# Fitting a minibinder to a rotifer ferritin

A tyrosine stands out from a helix of ferritin from *Adineta ricciae*, offering a binder both a ring to lean on and a hydroxyl for hydrogen bonding. An 82-residue minibinder covers it and the surrounding surface. Every complex here is a computed model, and every outcome is a prediction, not a measurement.

Target sequence: MHRISFETEKKCKTNLLLGTKVSLCSCNDKMKECLRELANQEIELAYEYLQLASKVGAQNAYPGFASLFTKLSDDDSSRGHELVKYIALRKLSINSLIKKEGIKNRVHALRETGVVKYLETAREFNKKILQAVETCHEDSNDASAQDYLESHLLDHHIEVGKLLEDLLNRIKTGSDADNALITYMVDEELLNTYGDRRKDVFA

Starting binder: SLRLLREMEAELERLLEETGGEATIDEFIDIAARYVAEADDDDDEDEDEAIEDLREIAEDLGGLSSRQQARAVFDRAFLMMN

Modelled complex:
Amino acid sequence: MHRISFETEKKCKTNLLLGTKVSLCSCNDKMKECLRELANQEIELAYEYLQLASKVGAQNAYPGFASLFTKLSDDDSSRGHELVKYIALRKLSINSLIKKEGIKNRVHALRETGVVKYLETAREFNKKILQAVETCHEDSNDASAQDYLESHLLDHHIEVGKLLEDLLNRIKTGSDADNALITYMVDEELLNTYGDRRKDVFA
Amino acid sequence: SLRLLREMEAELERLLEETGGEATIDEFIDIAARYVAEADDDDDEDEDEAIEDLREIAEDLGGLSSRQQARAVFDRAFLMMN
């Protein structure tokens, strides 16, 4: 015999009755929480990528890498805002997207400088959010959310991970002198690839 | 609310267009702070407090274009309003 409905919280009920329609709020607390956290992480990551773009462009004078980090920032900002729209589409009542607790900025904690360090930092940031996407995929236990995460977040962060790894592998080929030359050459390639960004960042 | 967010985005974009991409981050912060304060109808947070919170990002984004700075301000205000 199933327990069919409990009055447990004002926002959550469980509907277990086959063949009977009962309009209930969703008790998808794990899904709500992990989707909210992913939206926050995407927007925070977008900010962190702009910090890296500023550092590599201003301090190291590498406009190609600055353009790359700007592109990654634009992508993550858009992804975070679209995820919030998805959350609203699902009518998931969340009280707050972000708490204003003092979230430490990971880029401010960097003690080392240089293109290689900034790429390694970006790789670590991307690895952490990829792990969070995978965990949220498991925790959501909802076919629509899982499909959304697969097609809009998971594939992207896998591709970014490969991009960052390939760049690091190219730059870290041998001697320090060779690495500096290769870094300059890669910067020119990146500028040619990403430097024509003329689109509205809000679009 | 989504209405306030759309209005803020439009105002930031209008400033970018009117200045030919030469607006300062402080100008974007002033705009965003008004919307952050308006979104909080009964809270003790005010425009000056929002300006302080938003100004924390100004030193991080040196050397970036006006458009990049406007997006960063918008995203931070978005997190504060939601």
């Amino acid at each position: 015999m199933h327990r069919i409905s409990f009055e447990t919280e004002k926002k959550c009920k469980t509907n277990l009755l086959l063949g009977t329609k009962v309009s209930l709020c969703s008790c998808n607390d794990k899904m709500k929480e992990c989707l909210r956290e992913l939206a926050n992480q995407e927007i925070e990551l977008a900010y962190e990528y702009l910090q890296l773009a500023s550092k590599v462009g201003a301090q190291n004078a590498y406009p190609g890498f600055a353009s790359l980090f700007t592109k990654l920032s634009d992508d993550d900002s858009s992804r975070g805002h679209e995820l919030v729209k998805y959350i609203a589409l699902r009518k998931l009542s969340i009280n707050s997207l972000i708490k204003k607790e003092g979230i430490k900025n990971r880029v401010h904690a960097l003690r080392e400088t240089g293109v290689v360090k900034y790429l390694e930092t970006a790789r670590e940031f991307n690895k952490k959010i990829l792990q969070a996407v995978e965990t949220c995929h498991e925790d959501s236990n909802d076919a629509s959310a899982q499909d959304y995460l697969e097609s809009h977040l998971l594939d992207h962060h896998i591709e970014v991970g490969k991009l960052l790894e390939d760049l690091l592998n190219r730059i870290k080929t041998g001697s320090d002198a060779d690495n500096a030359l290769i870094t300059y050459m890669v910067d020119e390639e990146l500028l040619n690839t990403y430097g024509d960004r003329r689109k509205d960042v809000f679009a | 609310s989504l209405r306030l967010l759309r209005e803020m985005e439009a105002e930031l974009e209008r400033l970018l267009e009117e200045t030919g991409g030469e607006a300062t981050i402080d100008e974007f912060i002033d705009i965003a702070a008004r919307y952050v304060a308006e979104a909080d109808d009964d809270d003790d947070e005010d425009e000056d407090e929002a300006i302080e919170d938003l100004r924390e990002i100004a030193e991080d984004l040196g050397g970036l274009s006006s458009r990049q700075q406007a997006r960063a301000v918008f995203d931070r205000a978005f997190l504060m309003m939601n």

The tyrosine is the target's Y47. The binder's loop around D60 and L61 meets it, while binder helix 4 runs across the target's I43, S77, H81 and V84. Each variant is made from, and compared with, the best design so far, called the reference.

## 1. D60E and L79V

If we introduce D60E and L79V, we see much looser predicted binding. In the reference, D60 hydrogen bonds to the target's Y47, Q51 and H108, and L79 in helix 4 rests on target I43 and I98. The variant cannot be placed reliably on the target, so its contacts offer no explanation.

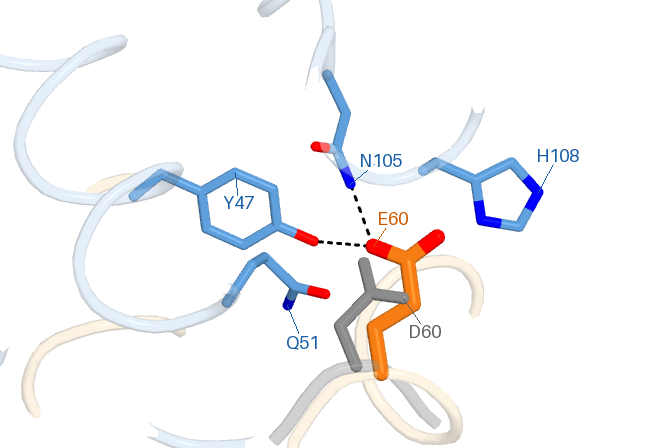
D60E near target Y47, Q51 and H108, with the old side chain gray, the new one orange and target residues blue. Only one of the repeated predictions is pictured each time, with dashes for its possible hydrogen bonds; the text follows the consensus of the predictions, so the two can differ.

## 2. F74S and D75E

For the F74S and D75E variant, computed binding strength shrinks sharply. In helix 4, serine gives up the ring contact with target H81. Glutamate keeps the hydrogen bond to target S77 but loses H81 and I43. Either change could be responsible, since both loosen the hold on the histidine.

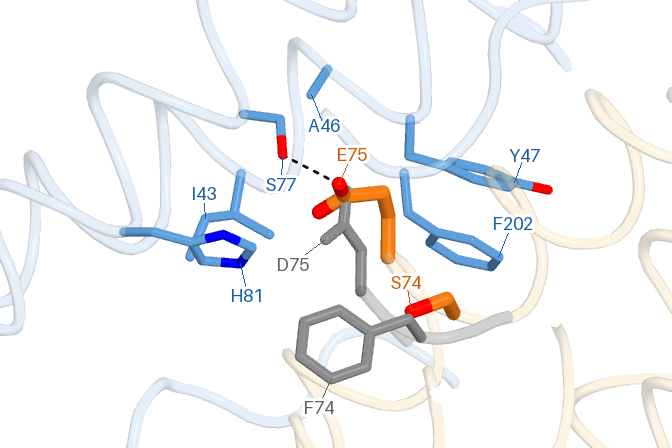
F74S and D75E beside target I43, S77, H81 and F202.

## 3. N82Y

Following N82Y, predicted affinity decreases. The binder's terminal asparagine makes backbone hydrogen bonds with target S96 and L97. Tyrosine instead lies against target V84 and L97, and this nonpolar contact apparently does not repay the lost bonds here.

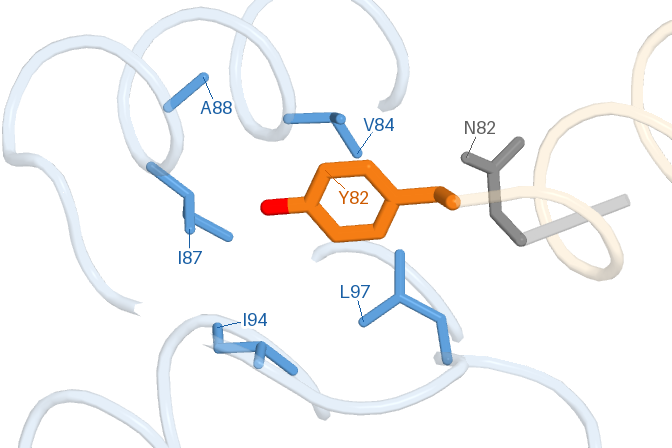
N82Y among target V84, I87, A88 and L97.

## 4. L5F and N82Y

If we introduce L5F with N82Y, we see much tighter predicted binding, and this variant becomes the reference. Y82 again meets target V84, while F5 in helix 1 has no lasting contact with the target.

Only L5F separates this variant from the previous one, so it makes the difference when Y82 is present. The contacts do not show why, although the larger ring may improve packing within the binder.

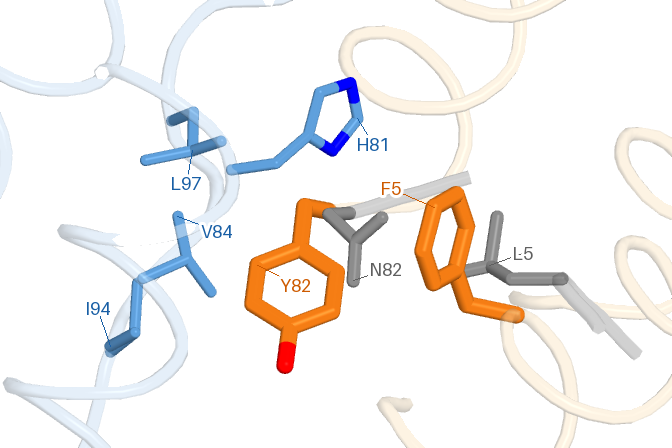
L5F and N82Y, with target H81, V84, I94 and L97.

## 5. G63L

For the G63L variant, modelled binding strength shrinks greatly. This loop glycine has no regular partner on the target, whereas leucine reaches target A58. The added contact does not explain the loss; perhaps a bulky, wholly nonpolar side chain sits poorly in this turn.

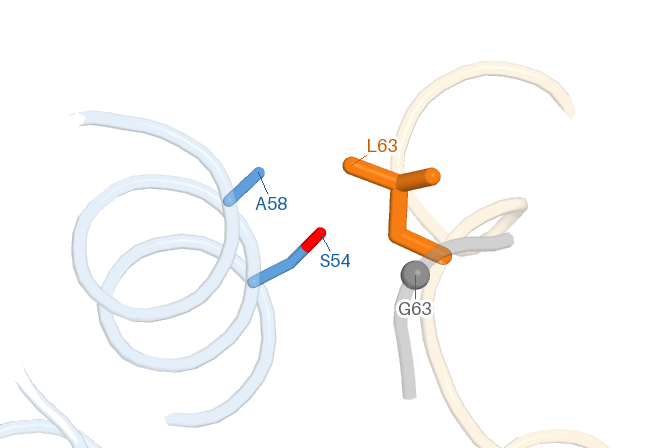
G63L next to target S54 and A58.

## 6. G63Q and R67Y

Following G63Q and R67Y, predicted affinity is maintained, and the reference stays. Q63 only grazes target S54, and Y67 in helix 4 leans on target V201 as the arginine does. Glycine therefore seems not to be essential at binder position 63.

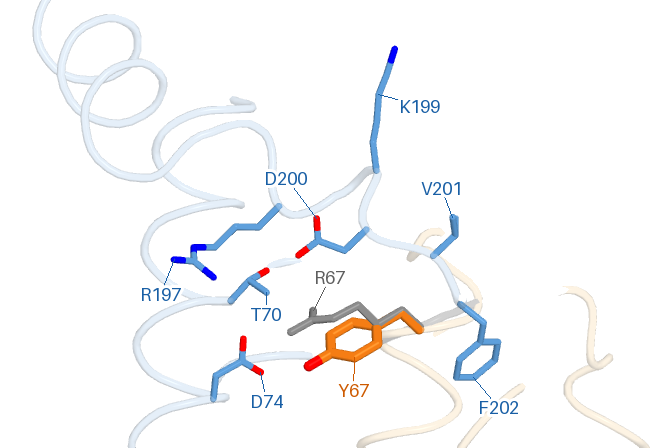
R67Y near target D200, V201 and F202.

## 7. A72T

If we introduce A72T, we can expect far looser binding. Both side chains touch target Y47 from helix 4, but with threonine the binder shifts and its L61 leaves target L50 and Q51. The space beside the tyrosine is probably too tight for a branched side chain.

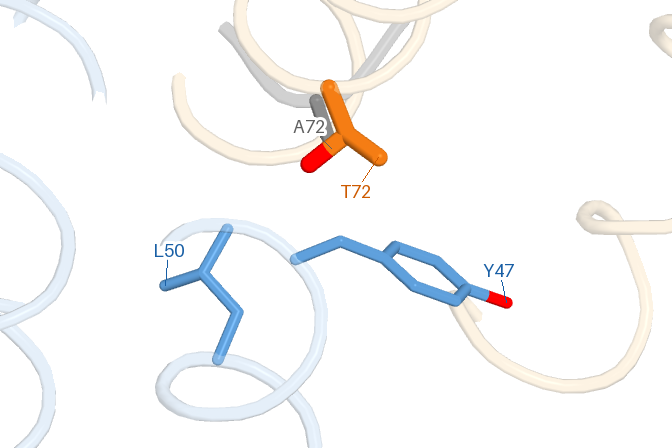
A72T facing target Y47 and L50.

## 8. S65Q

For the S65Q variant, predicted binding strength persists. The loop serine only brushes target R198, and glutamine finds no stable partner. New contacts elsewhere with target V201 and F202 bring no clear benefit, and the change is not kept.

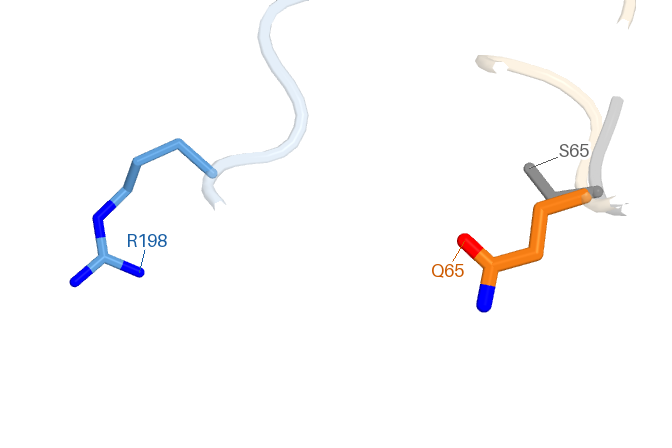
S65Q near target R198.

## 9. L79K

Following L79K, computed affinity is maintained. Leucine lies against target N40 and I43. Lysine still touches I43, reaches target I98, hydrogen bonds to N40 and forms a salt bridge with target E44. Its long carbon chain may stand in for leucine, while the polar bonds may only repay the cost of shedding water. The reference keeps leucine.

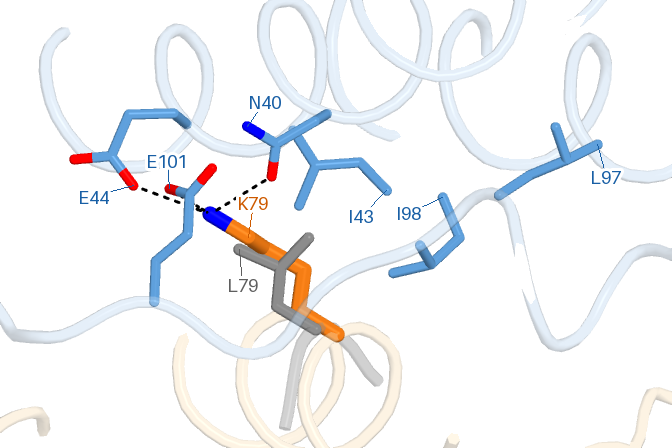
L79K among target N40, I43, E44 and I98.

## 10. G62P

If we introduce G62P, we see tighter predicted binding, and the change joins L5F and N82Y in the reference. The glycine it replaces has no consistent target contact, whereas the proline backbone hydrogen bonds to target S54. Target Y47 also exchanges its hydrogen bond with binder D60 for one with the backbone of binder E59. Proline restricts backbone rotation and may hold the loop in a suitable shape.

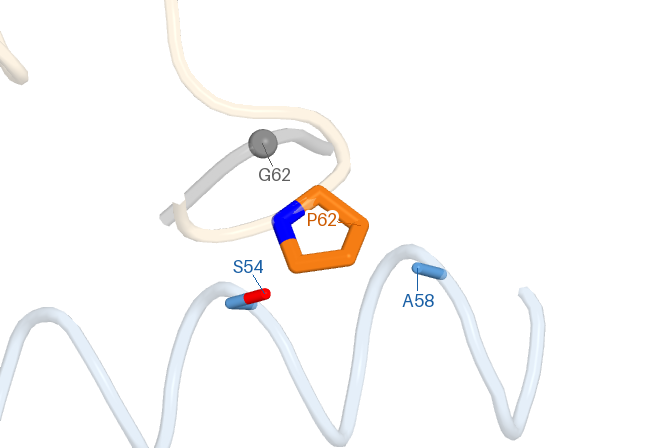
G62P beside target S54 and A58.

## 11. R71A and F78W

For the R71A and F78W variant, expected binding strength shrinks steeply. In helix 4, alanine touches target V201 in place of F202. Tryptophan keeps the phenylalanine's partners, target I43, H81 and V84, and adds G80. The binder moves, and its E59, L61 and A72 lose their contacts with target Y47. Crowding by the larger ring, loss of the arginine, or both could be the cause.

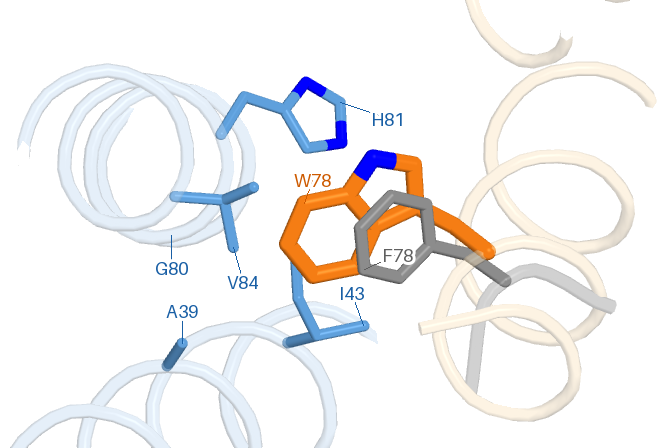
F78W against target I43, G80, H81 and V84.

## 12. L61V

Following L61V, predicted affinity decreases. Valine keeps the loop's contacts with target Y47, L50 and Q51 and adds S54, but the binder repositions and its R76 leaves target Y47 and K104. The shorter side chain may reach this patch only at the expense of the fit elsewhere.

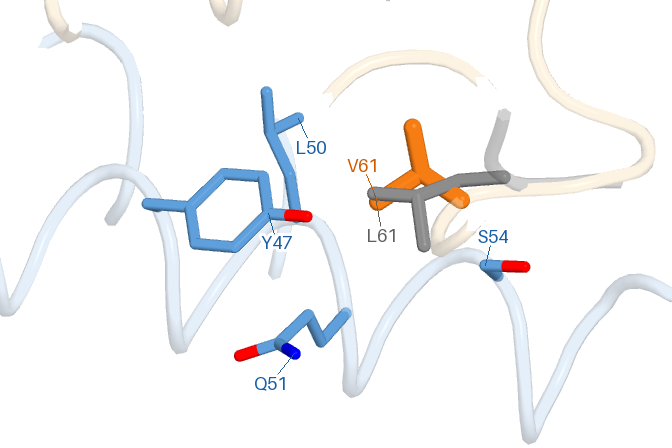
L61V with target Y47, L50, Q51 and S54.

## 13. E13Q and L61E

If we introduce E13Q and L61E, we see looser modelled binding. Position 13 in helix 1 loses only a faint touch on target F202. E61 forms a salt bridge with target K55 but abandons Y47 and L50, and the binder shifts. The lost nonpolar packing is the likelier cause, though neither change is tested alone.

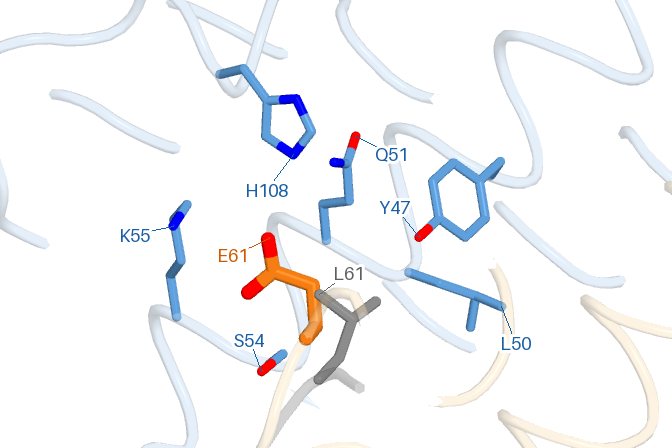
L61E near target Y47, L50, Q51 and K55.

## 14. L2V

For the L2V variant, computed binding strength persists, so the reference stands. L2 in helix 1 merely skims target V84 and A88, and valine makes no lasting contact. This position appears peripheral.

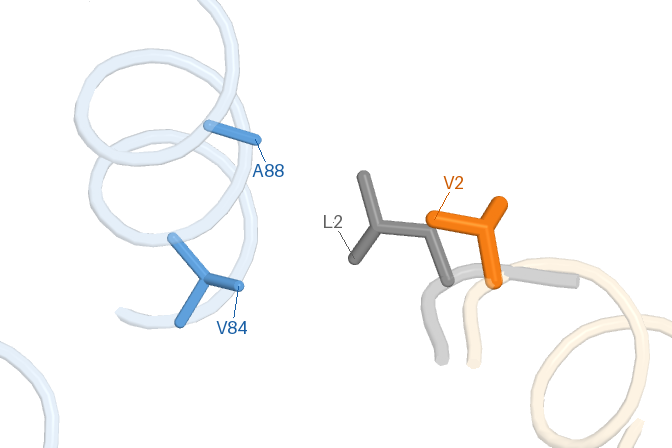
L2V near target V84 and A88.

## 15. E9Y and F74H

Following E9Y and F74H, expected affinity decreases. In the reference, E9 in helix 1 and F74 both touch target F202, and F74 also lies against target H81. Neither replacement holds F202, and the smaller, more polar histidine scarcely reaches H81. Poorer packing around these target rings plausibly explains the pair's effect.

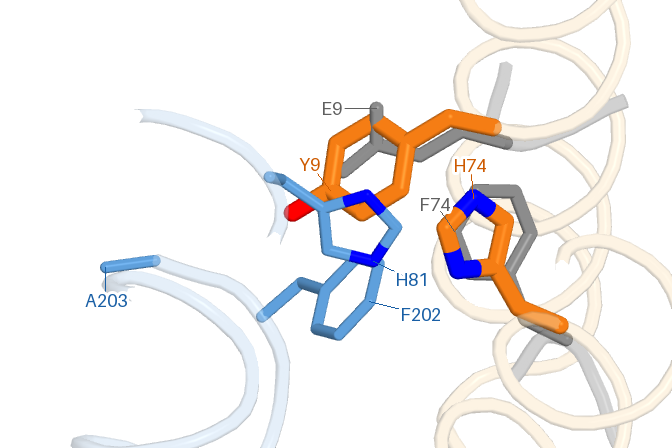
E9Y and F74H around target H81, F202 and A203.

## 16. E9D and L79V

If we introduce E9D and L79V, we see looser predicted binding. D9 no longer holds target F202. Where L79 now spans target N40, I43, E44 and I103, valine retains only I43, and the binder settles differently. Both side chains are shorter, so lost reach at either could account for the result.

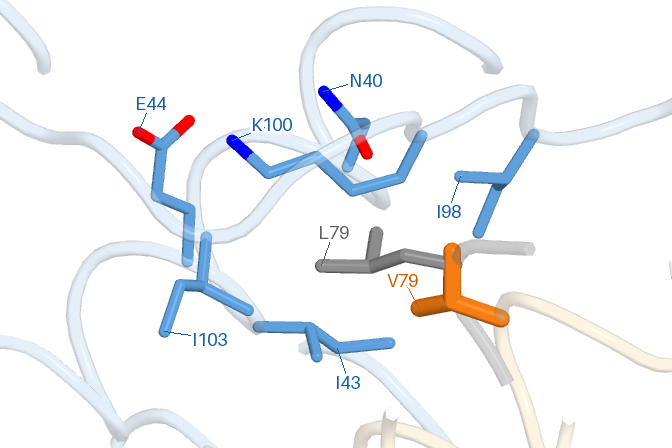
L79V among target N40, I43, E44 and I103.

## 17. S65D

For the S65D variant, modelled binding strength persists, and serine is retained. Serine has no stable target contact in this reference, and aspartate only grazes target R198. Opposite charges probably contribute little when they meet so loosely.

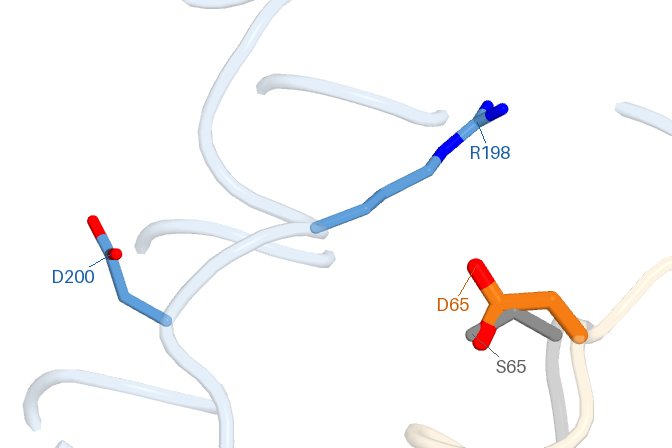
S65D near target R198 and D200.

## 18. R67Y and Y82E

Following R67Y and Y82E, predicted affinity decreases. Y67 keeps the arginine's contacts with target D200 and F202 and adds V201. E82 gains a backbone hydrogen bond with target L97 but gives up R36 and V84, and the binder shifts. Because R67Y is tolerated in variant 6, Y82E is the likelier cause, although the pair does not isolate it.

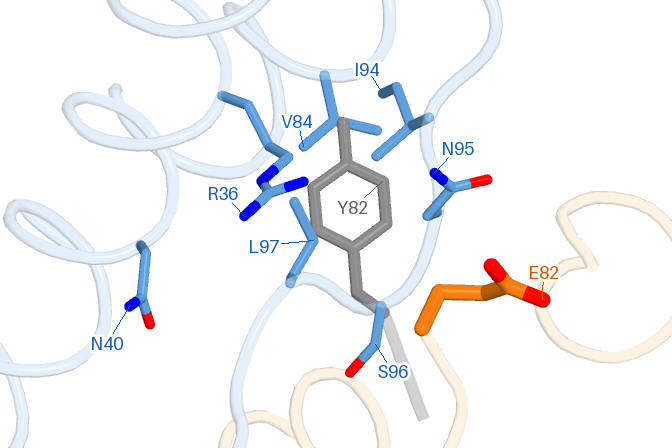
Y82E beside target R36, V84 and L97.

## What this target wants from a binder

The best design carries L5F, G62P and N82Y, and is predicted to bind far better than the starting binder.

Final binder: SLRLFREMEAELERLLEETGGEATIDEFIDIAARYVAEADDDDDEDEDEAIEDLREIAEDLPGLSSRQQARAVFDRAFLMMY

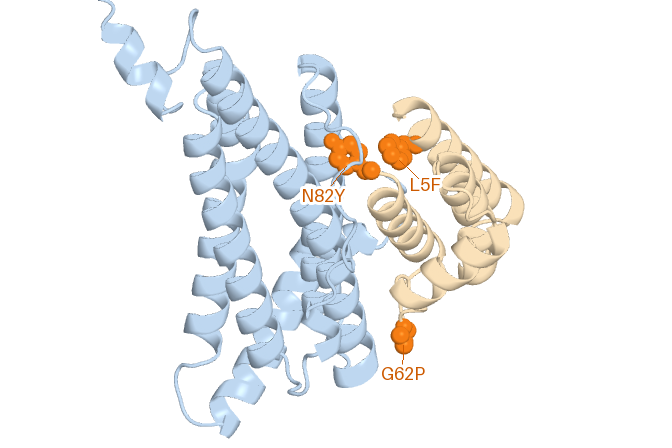
The final complex, with the target pale blue, the binder pale orange and the side chains changed by L5F, G62P and N82Y as orange spheres.

Around the target's Y47, L50 and S54, the predictions favor a close fit: leucine at binder position 61, proline at 62 and a small alanine at 72. Along binder helix 4, they favor keeping F74 against target H81 and F202, D75 bonded to target S77 and H81, and F78 on target I43 and V84, although these positions are changed only in paired variants.

Binder position 79 appears to need enough length to reach around target I43, which leucine and lysine both supply. Tyrosine at binder position 82 is favored together with phenylalanine at 5, a residue outside the interface. Binder positions 2 and 65 tolerate the changes tried.

The predictions argue against threonine at binder position 72, leucine at 63, and a shorter or probably an acidic side chain at 61. Extra contacts and salt bridges do not by themselves improve predicted binding, and every variant that visibly displaces the binder fares worse.